Scientist: The target is a metallo-beta-lactamase domain-containing protein from an Acidobacteriota bacterium.

Target sequence: MPQKNLYFNGEAVQIFHQPATTDGNSIVFFRRSDVISTGDIFDPTEYPIIDLKSGGSLQGVLEGLNRLRQMAVPADHVEGGTMIVPGHGRICDTADLDVYQQMVTVVRDRLQDMINRGMTLDQVKAAKPTVDYDPIYGRDTGNWTTDMFIEAAYNSLSMKPGTRGSRGSK

Starting binder: QTEEIELFEEIAEALLQELREYYREERSKGKYLDPEVTEFFHSIIRQIEIFLFIFEEEEEEEEDDD

A model of the two together, with the target as the first chain:
């Protein structure tokens, strides 16, 4: 869905529907305050959540991160940059977003290459495609582990585009 | 829209602007916000979003499919 403009204290607040971790993510841009609330699309404390059953996809996450990067102004502007409020953790800026987006892009490219070579999920996990990022984003236990992310991302990239719902072209 | 809704909007926006300025001041010193202040910021954002979500759904039901 496109953006919607709502008014909050006389100023526009923009809500963008952006399928990413699910088919229901939204980005909220407080235009006067120059604050962006990303929801789960951007959480610098962990690898992206991808809930395939709820319509999430790695491509959707990448699209969401790209949209956030296009919306935000860098912190080195005269009046400061856009404040990026992630789903969890500390308040961020465009430099933090760039680092995260680069990580997701690199991992997507690695996984796609492995898939193109015909590697199975077990082979991909054994190759440790995220090892250089694991100290920052990885978890061995809990609700969203490194292996769960690798599996979801692998499955997301292996699915036909129409089954994820992100394209809609037929 | 009632007076209570307009007052909530005014207070929440003012808090958001104050938190934004406080964050920028701390970052200029090379610091991040204390975890408690960070969680307060998230809480304010969450409350505003709940409020906005209610208005978004009401508008979609009224404006409707066509």
């Amino acid at each position: 869905m496109p953006q919607k403009n709502l008014y909050f204290n006389g100023e526009a607040v923009q809500i963008f529907h952006q399928p990413a971790t699910t088919d229901g993510n939204s980005i909220v841009f407080f235009r006067r305050s120059d604050v962006i609330s990303t929801g789960d699309i951007f959480d610098p404390t962990e690898y992206p959540i991808i809930d395939l059953k709820s319509g999430g996809s790695l491509q959707g996450v990448l699209e969401g991160l790209n949209r956030l990067r296009q919306m935000a102004v860098p912190a080195d502007h005269v009046e400061g940059g856009t404040m990026i409020v992630p789903g969890h953790g500390r308040i961020c800026d465009t430099a933090d977003l760039d680092v995260y987006q680069q990580m997701v892009t690199v991992v997507r490219d690695r996984l796609q290459d492995m898939i193109n070579r015909g590697m199975t999920l077990d082979q991909v996990k054994a190759a440790k495609p995220t090892v250089d990022y694991d100290p920052i984003y990885g978890r061995d236990t809990g609700n969203w582990t490194t292996d769960m992310f690798i599996e979801a991302a692998y499955n997301s990239l292996s699915m036909k585009p129409g089954t994820r719902g992100s394209r809609g072209s037929k | 829209q009632t007076e209570e809704i307009e007052l909530f909007e005014e207070i929440a926006e003012a808090l958001l602007q104050e938190l934004r300025e406080y964050y920028r001041e701390e970052r200029s010193k090379g610091k991040y916000l204390d975890p408690e202040v960070t969680e307060f910021f998230h809480s304010i954002i969450r409350q505003i979003e709940i409020f906005l979500f209610i208005f978004e759904e009401e508008e979609e039901e009224e404006e409707d499919d066509d």

All the structures and outcomes here are computed rather than measured.

In the first trial, is Glu13Ser likely to strengthen binding?

Colleague: No, it is probably neutral. On the binder's first helix, Glu13 hydrogen-bonds to the target's Asn9 and forms a salt bridge with its Arg32. Serine gives up those bonds but still touches the target's Phe8 and Asn9, so the bonds seem dispensable here. The starting design remains the parent for the next swap.

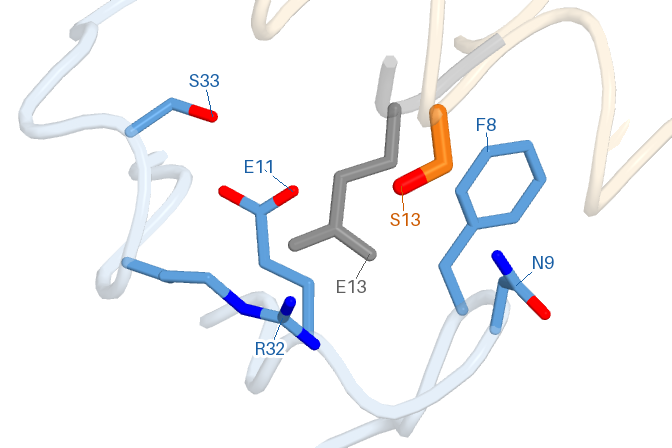
Glu13Ser near the target's Phe8, Asn9 and Arg32, with the old side chain gray, the new one orange and target residues blue. The close-ups each come from a single predicted structure, whose polar contacts are dashed; some don't hold up in repeat predictions, and the text doesn't count them.

Scientist: True or false: Arg20Glu would boost predicted affinity.

Colleague: False, predicted affinity drops sharply. Arg20, on the first helix, pairs with the target's Asp34, bonds to its Ser33 backbone and rests against its Met83. The variant has no reliable placement, plausibly because glutamate turns attraction to Asp34 into repulsion.

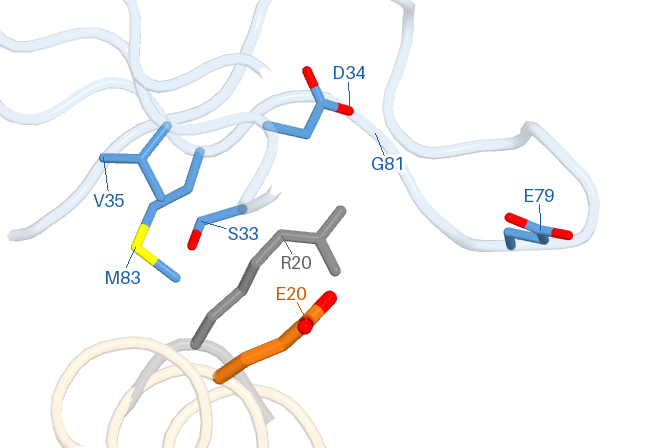
Arg20Glu laid onto the parent's pose, near the target's Ser33, Asp34 and Met83.

Scientist: Does Glu10Asn bring stronger modelled binding than the parent's?

Colleague: No, it about matches the parent. Glu10, also on the first helix, lies against the target's Asn9. Asparagine adds a hydrogen bond there, but an exposed bond may gain little over bonding to water.

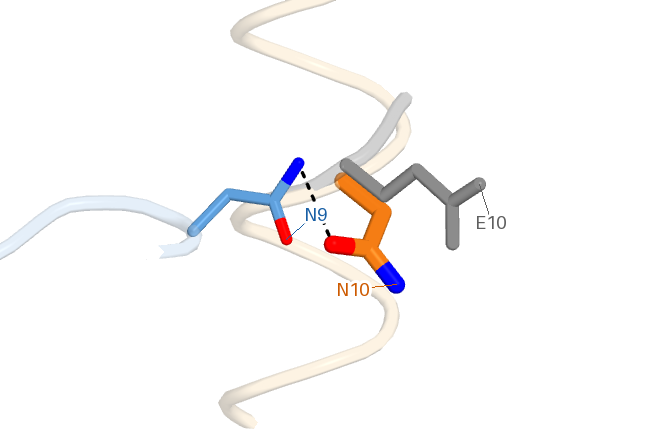
Glu10Asn beside the target's Asn9.

Scientist: How does predicted binding shift, if at all, with Glu10Arg?

Colleague: It hardly shifts. Arginine only grazes the target's Asn9, and reversing the charge makes little difference, which suggests a peripheral position.

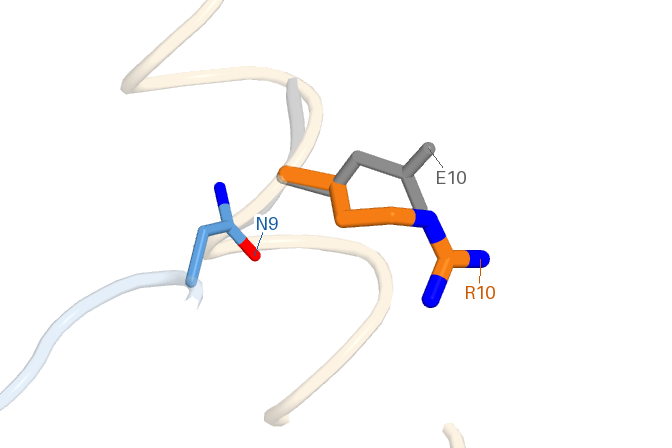
Glu10Arg and the target's Asn9.

Scientist: Is Glu10Thr expected to bind worse than the parent?

Colleague: No, they are predicted to be comparable. Threonine hydrogen-bonds to the target's Asn9, while the binder's Glu13 and Arg24 settle against the target's Arg32 and Glu79, respectively. These additions bring no evident benefit, and the parent stays.

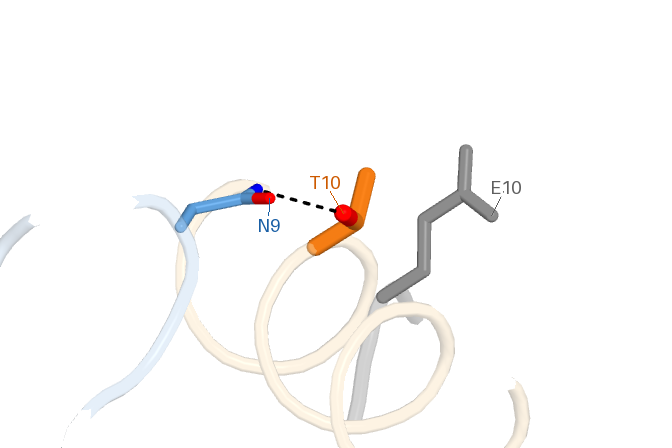
Glu10Thr next to the target's Asn9.

Scientist: Is Thr38Lys predicted to improve on the parent?

Colleague: No, it is a large step backward. Thr38, on the second helix, only brushes the target's Gly89 and Arg90, yet with lysine the binder's placement becomes uncertain. A long, positive side chain might crowd that loop or repel Arg90.

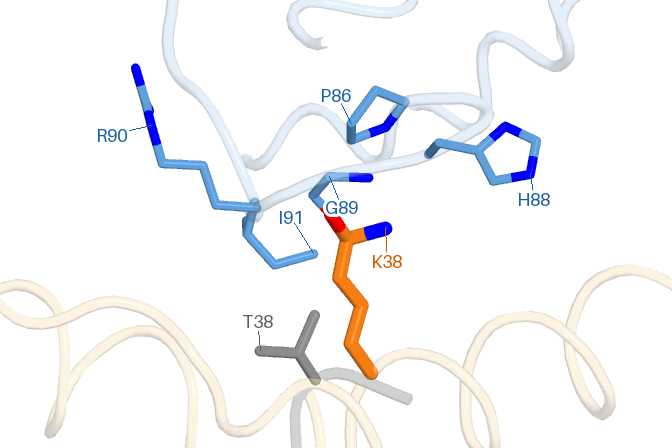
Thr38Lys by the target's Gly89, Arg90 and Ile91.

Scientist: Is Ile45Trp likely to strengthen binding?

Colleague: No, it probably weakens it greatly. Ile45, on the second helix, meets the target's Phe30 on a hydrophobic strand surface. With tryptophan, no dependable complex emerges, perhaps because its rings need more room than this spot offers.

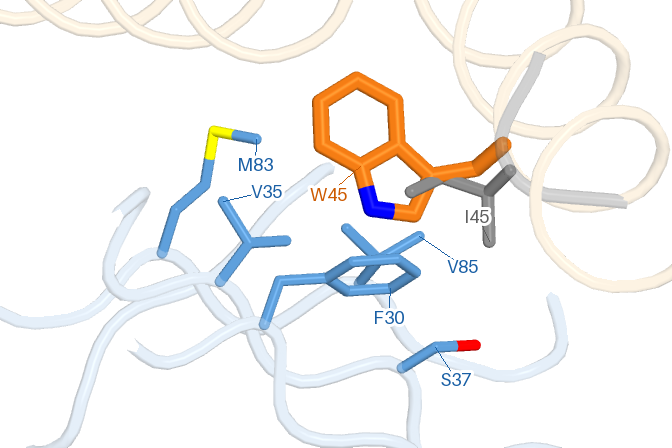
Ile45Trp among the target's Phe30, Val35 and Val85.

Scientist: True or false: Tyr23Ile would raise predicted affinity.

Colleague: False, predicted affinity falls steeply. Tyr23 reaches from the first helix to the target's Met83 and Ile91. The isoleucine variant cannot be placed with confidence. It is hydrophobic too, so the missing ingredient may be the reach and flat face of a ring.

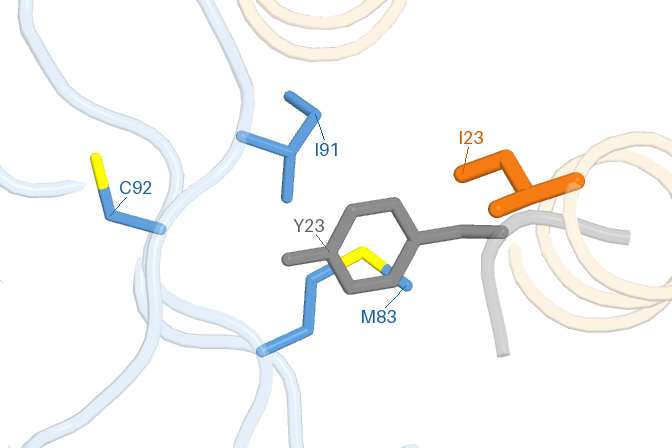
Tyr23Ile laid onto the parent's pose, near the target's Met83 and Ile91.

Scientist: Does Glu10Trp + Glu63Asn give stronger computed binding?

Colleague: No, it stays about level. Tryptophan lies against the target's Asn9, as glutamate does. Late in the second helix, Glu63 only skims the target's Lys4, and asparagine makes no lasting contact. Neither position seems to carry much, and the starting design is still the parent.

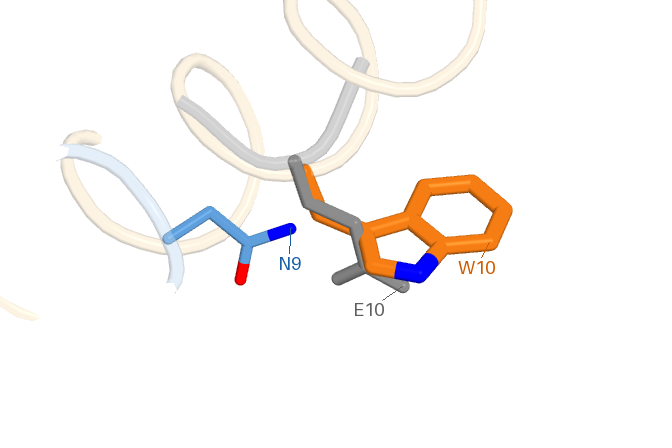
Glu10Trp beside the target's Asn9.

Scientist: How does predicted binding respond to His42Arg?

Colleague: It shifts upward. His42, on the second helix, touches the target's Pro86 and His88 and bonds to its Gly89 backbone. Arginine keeps the His88 and Gly89 contacts and also bonds to the Pro86 backbone. Its long reach and hydrogen-bond donors probably suit the loop's carbonyls. The binder's Ile45 also gains contact with the target's Val85. This variant becomes the parent.

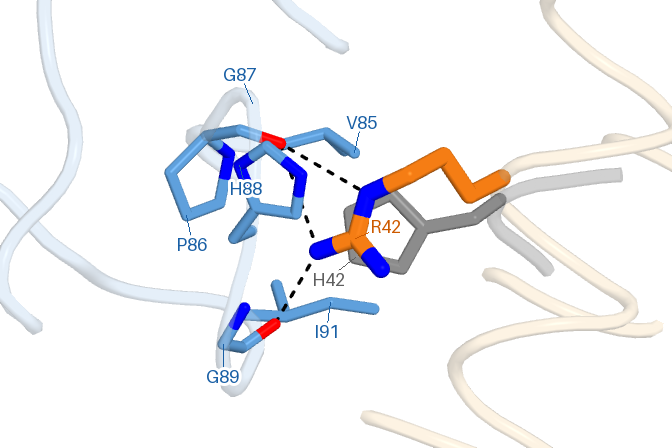
His42Arg along the target's Pro86, His88 and Gly89.

Scientist: Is Glu9Tyr modelled as a worse binder than this parent?

Colleague: No, they are comparable. On the first helix, Glu9 touches the target's Phe8, and tyrosine reaches its Val13 as well. However, the binder's own Phe8 and Ala12 lose touch with the target's Phe8, so gains and losses may cancel. Glutamate stays.

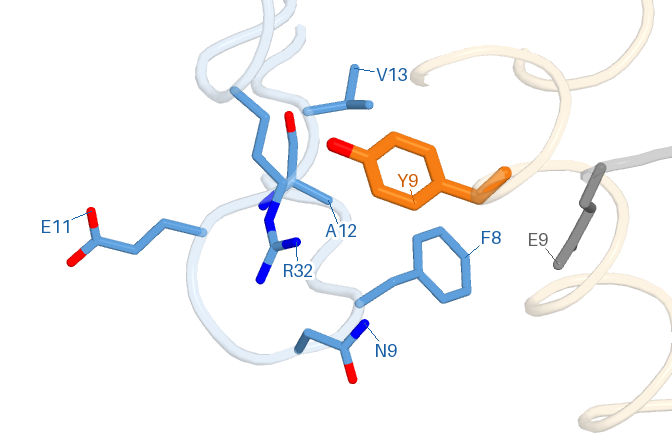
Glu9Tyr near the target's Phe8, Asn9 and Val13.

Scientist: Is Glu9Leu + Ile48Asn a predicted improvement?

Colleague: No, it is a step backward. Leucine keeps the contact with the target's Phe8. On the second helix, Ile48 touches the target's Phe8 and Phe30, but asparagine retains only Phe30, and the binder's Glu13 loses its salt bridge. A polar amide may suit that aromatic patch poorly, though neither swap is tested alone. Both are dropped.

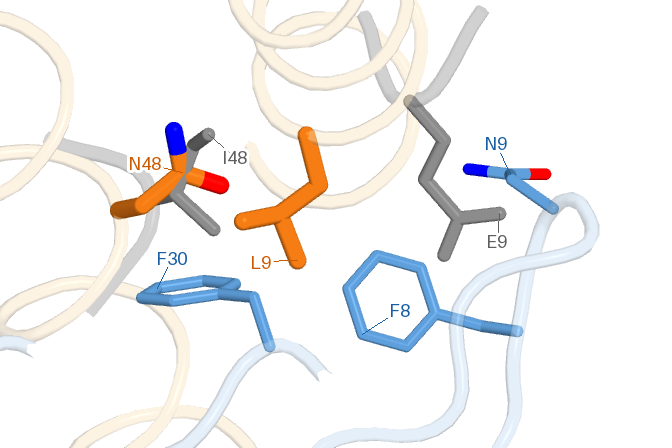
Glu9Leu + Ile48Asn with the target's Phe8, Asn9 and Phe30.

Scientist: Is Arg20Lys + Tyr23Trp likely to strengthen binding?

Colleague: Yes, likely. Lysine keeps arginine's contacts with the target's Ser33 and Met83, and adds backbone bonds to Asp34 and Gly81 and a salt bridge with Asp34 that this parent lacks. Tryptophan covers the target's Met83 and Ile91, as tyrosine does, and extends to Thr82 and Asp93. A compact positive tip and a broader ring both look suitable, but the credit cannot be divided. Both enter the parent.

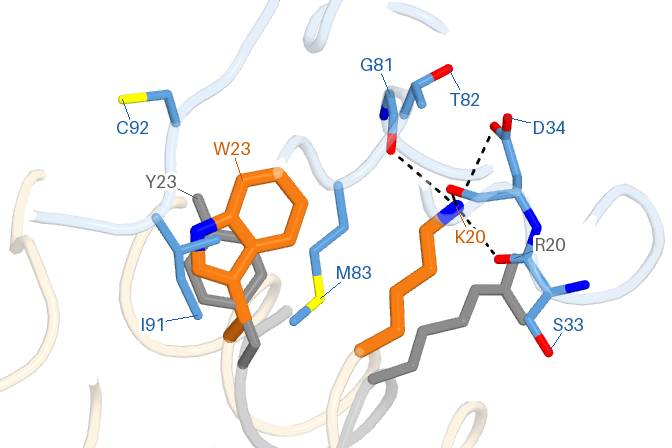
Arg20Lys + Tyr23Trp near the target's Asp34, Gly81, Met83 and Ile91.

Scientist: True or false: Glu9Ile would boost predicted affinity.

Colleague: True, predicted affinity goes up. Isoleucine gives up glutamate's bond to the target's Asn9 backbone but nestles against its Phe8, Asn9 and Val13. The binder's Glu13 also gains contact with the target's Phe30 and a bond to its Arg32 backbone. Tyrosine reaches Val13 without benefit in an earlier parent, so a compact hydrophobic shape may matter. Ile9 is carried forward.

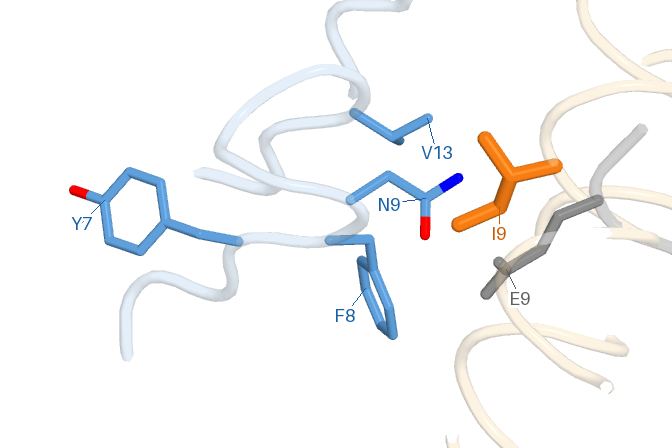
Glu9Ile against the target's Phe8, Asn9 and Val13.

Scientist: Does Ile45Ala bring stronger modelled binding?

Colleague: No, predicted binding weakens greatly. In this parent, Ile45 rests on the target's Val85. Alanine touches its Phe30 instead, and the binder's Glu49 loses its bond to the target's Ser37. Taken with the tryptophan result, this suggests a space that needs filling without crowding.

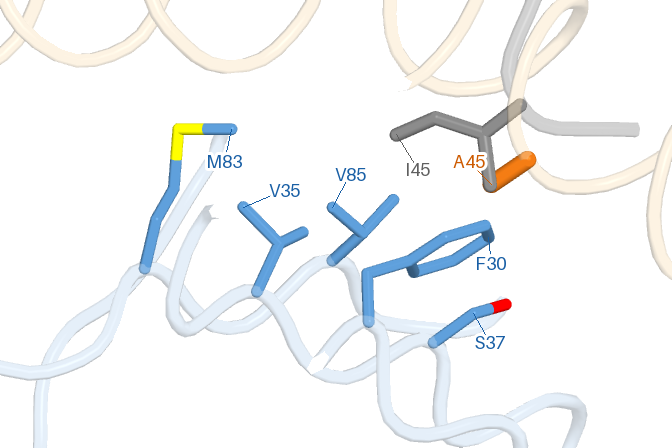
Ile45Ala near the target's Phe30, Ser37 and Val85.

Scientist: How does predicted binding shift, if at all, with Tyr32Glu?

Colleague: It barely moves. Tyr32, in the loop between the binder's helices, leans on the target's Arg90. Glutamate keeps that contact and adds a salt bridge, while the binder's Trp23 loses the target's Thr82. Water may blunt the value of the new charge pair. Tyrosine stays.

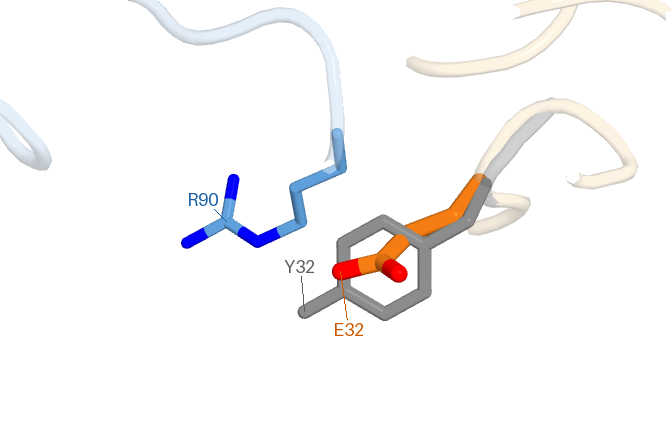
Tyr32Glu beside the target's Arg90.

Scientist: Is Glu13Gln expected to bind worse than the parent?

Colleague: Yes, it is predicted to be far worse. Here Glu13 touches the target's Phe30 and Arg32, bonding to the Arg32 and Ser33 backbone and the Ser33 side chain. Glutamine loses all of this and touches the target's Glu11 instead, while the binder's Ile9 slips off the target's Val13. Since serine is tolerated in the starting design, the need for glutamate may depend on the bonds it makes in this parent.

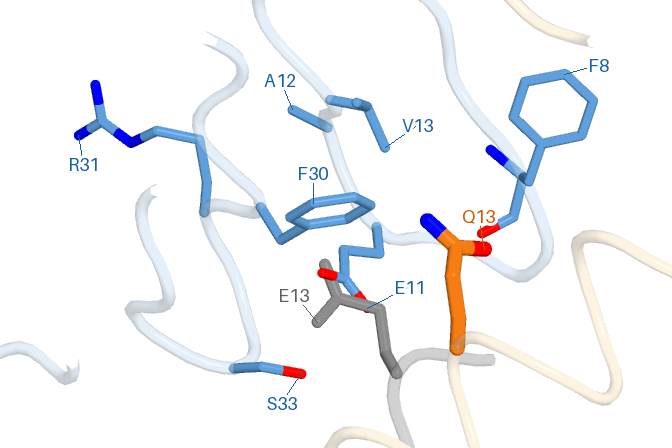
Glu13Gln near the target's Glu11, Phe30 and Ser33.

Scientist: Is Phe53Leu predicted to improve on the parent?

Colleague: No, it is roughly equal. Phe53, on the second helix, touches the target's Ile15. Leucine does too, and also reaches its Pro2, so either hydrophobic side chain seems adequate. The parent stays.

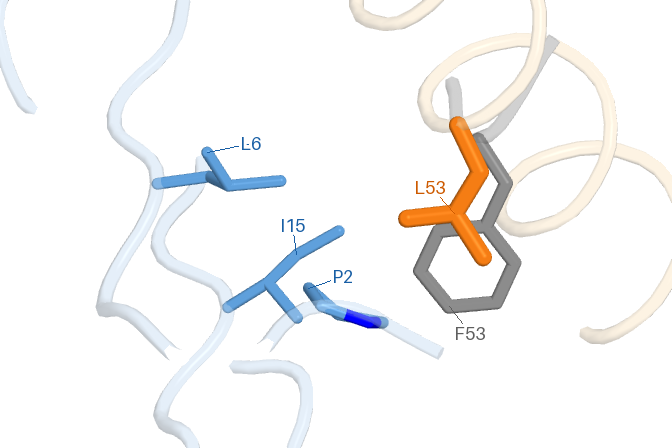
Phe53Leu with the target's Pro2, Leu6 and Ile15.

Scientist: Which design comes out best overall?

Colleague: The one carrying Glu9Ile + Arg20Lys + Tyr23Trp + His42Arg. Its modelled interface is confident, and it is predicted to bind far better than the starting design.

Final binder: QTEEIELFIEIAEALLQELKEYWREERSKGKYLDPEVTEFFRSIIRQIEIFLFIFEEEEEEEEDDD

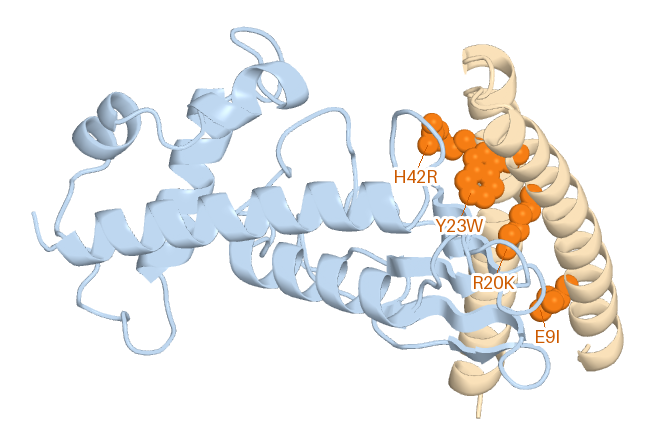
The final complex, with the target pale blue, the binder pale orange and the side chains that differ from the start as orange spheres.

Scientist: What does this target want from a binder?

Colleague: The predictions favor hydrophobic side chains of fitting size: binder Ile9 against the target's Phe8 and Val13, Ile45 against its Val85, and probably Ile48 against its Phe30. Binder position 23 suits a broad aromatic ring over the target's Met83 and Ile91.

They also favor polar groups that reach the target's backbone: binder Arg42 at the Pro86 to Gly89 loop, a positive residue at 20 beside Asp34, and, in the final design, Glu13 at Arg32 and Ser33. Binder positions 10, 32, 53 and 63 tolerate the swaps tried, and extra polar bonds at 10 and 32 bring no clear gain.

The predictions argue against a negative charge at binder position 20, lysine at 38, isoleucine at 23, glutamine at 13 in the final design, and either a very small or a very bulky side chain at 45.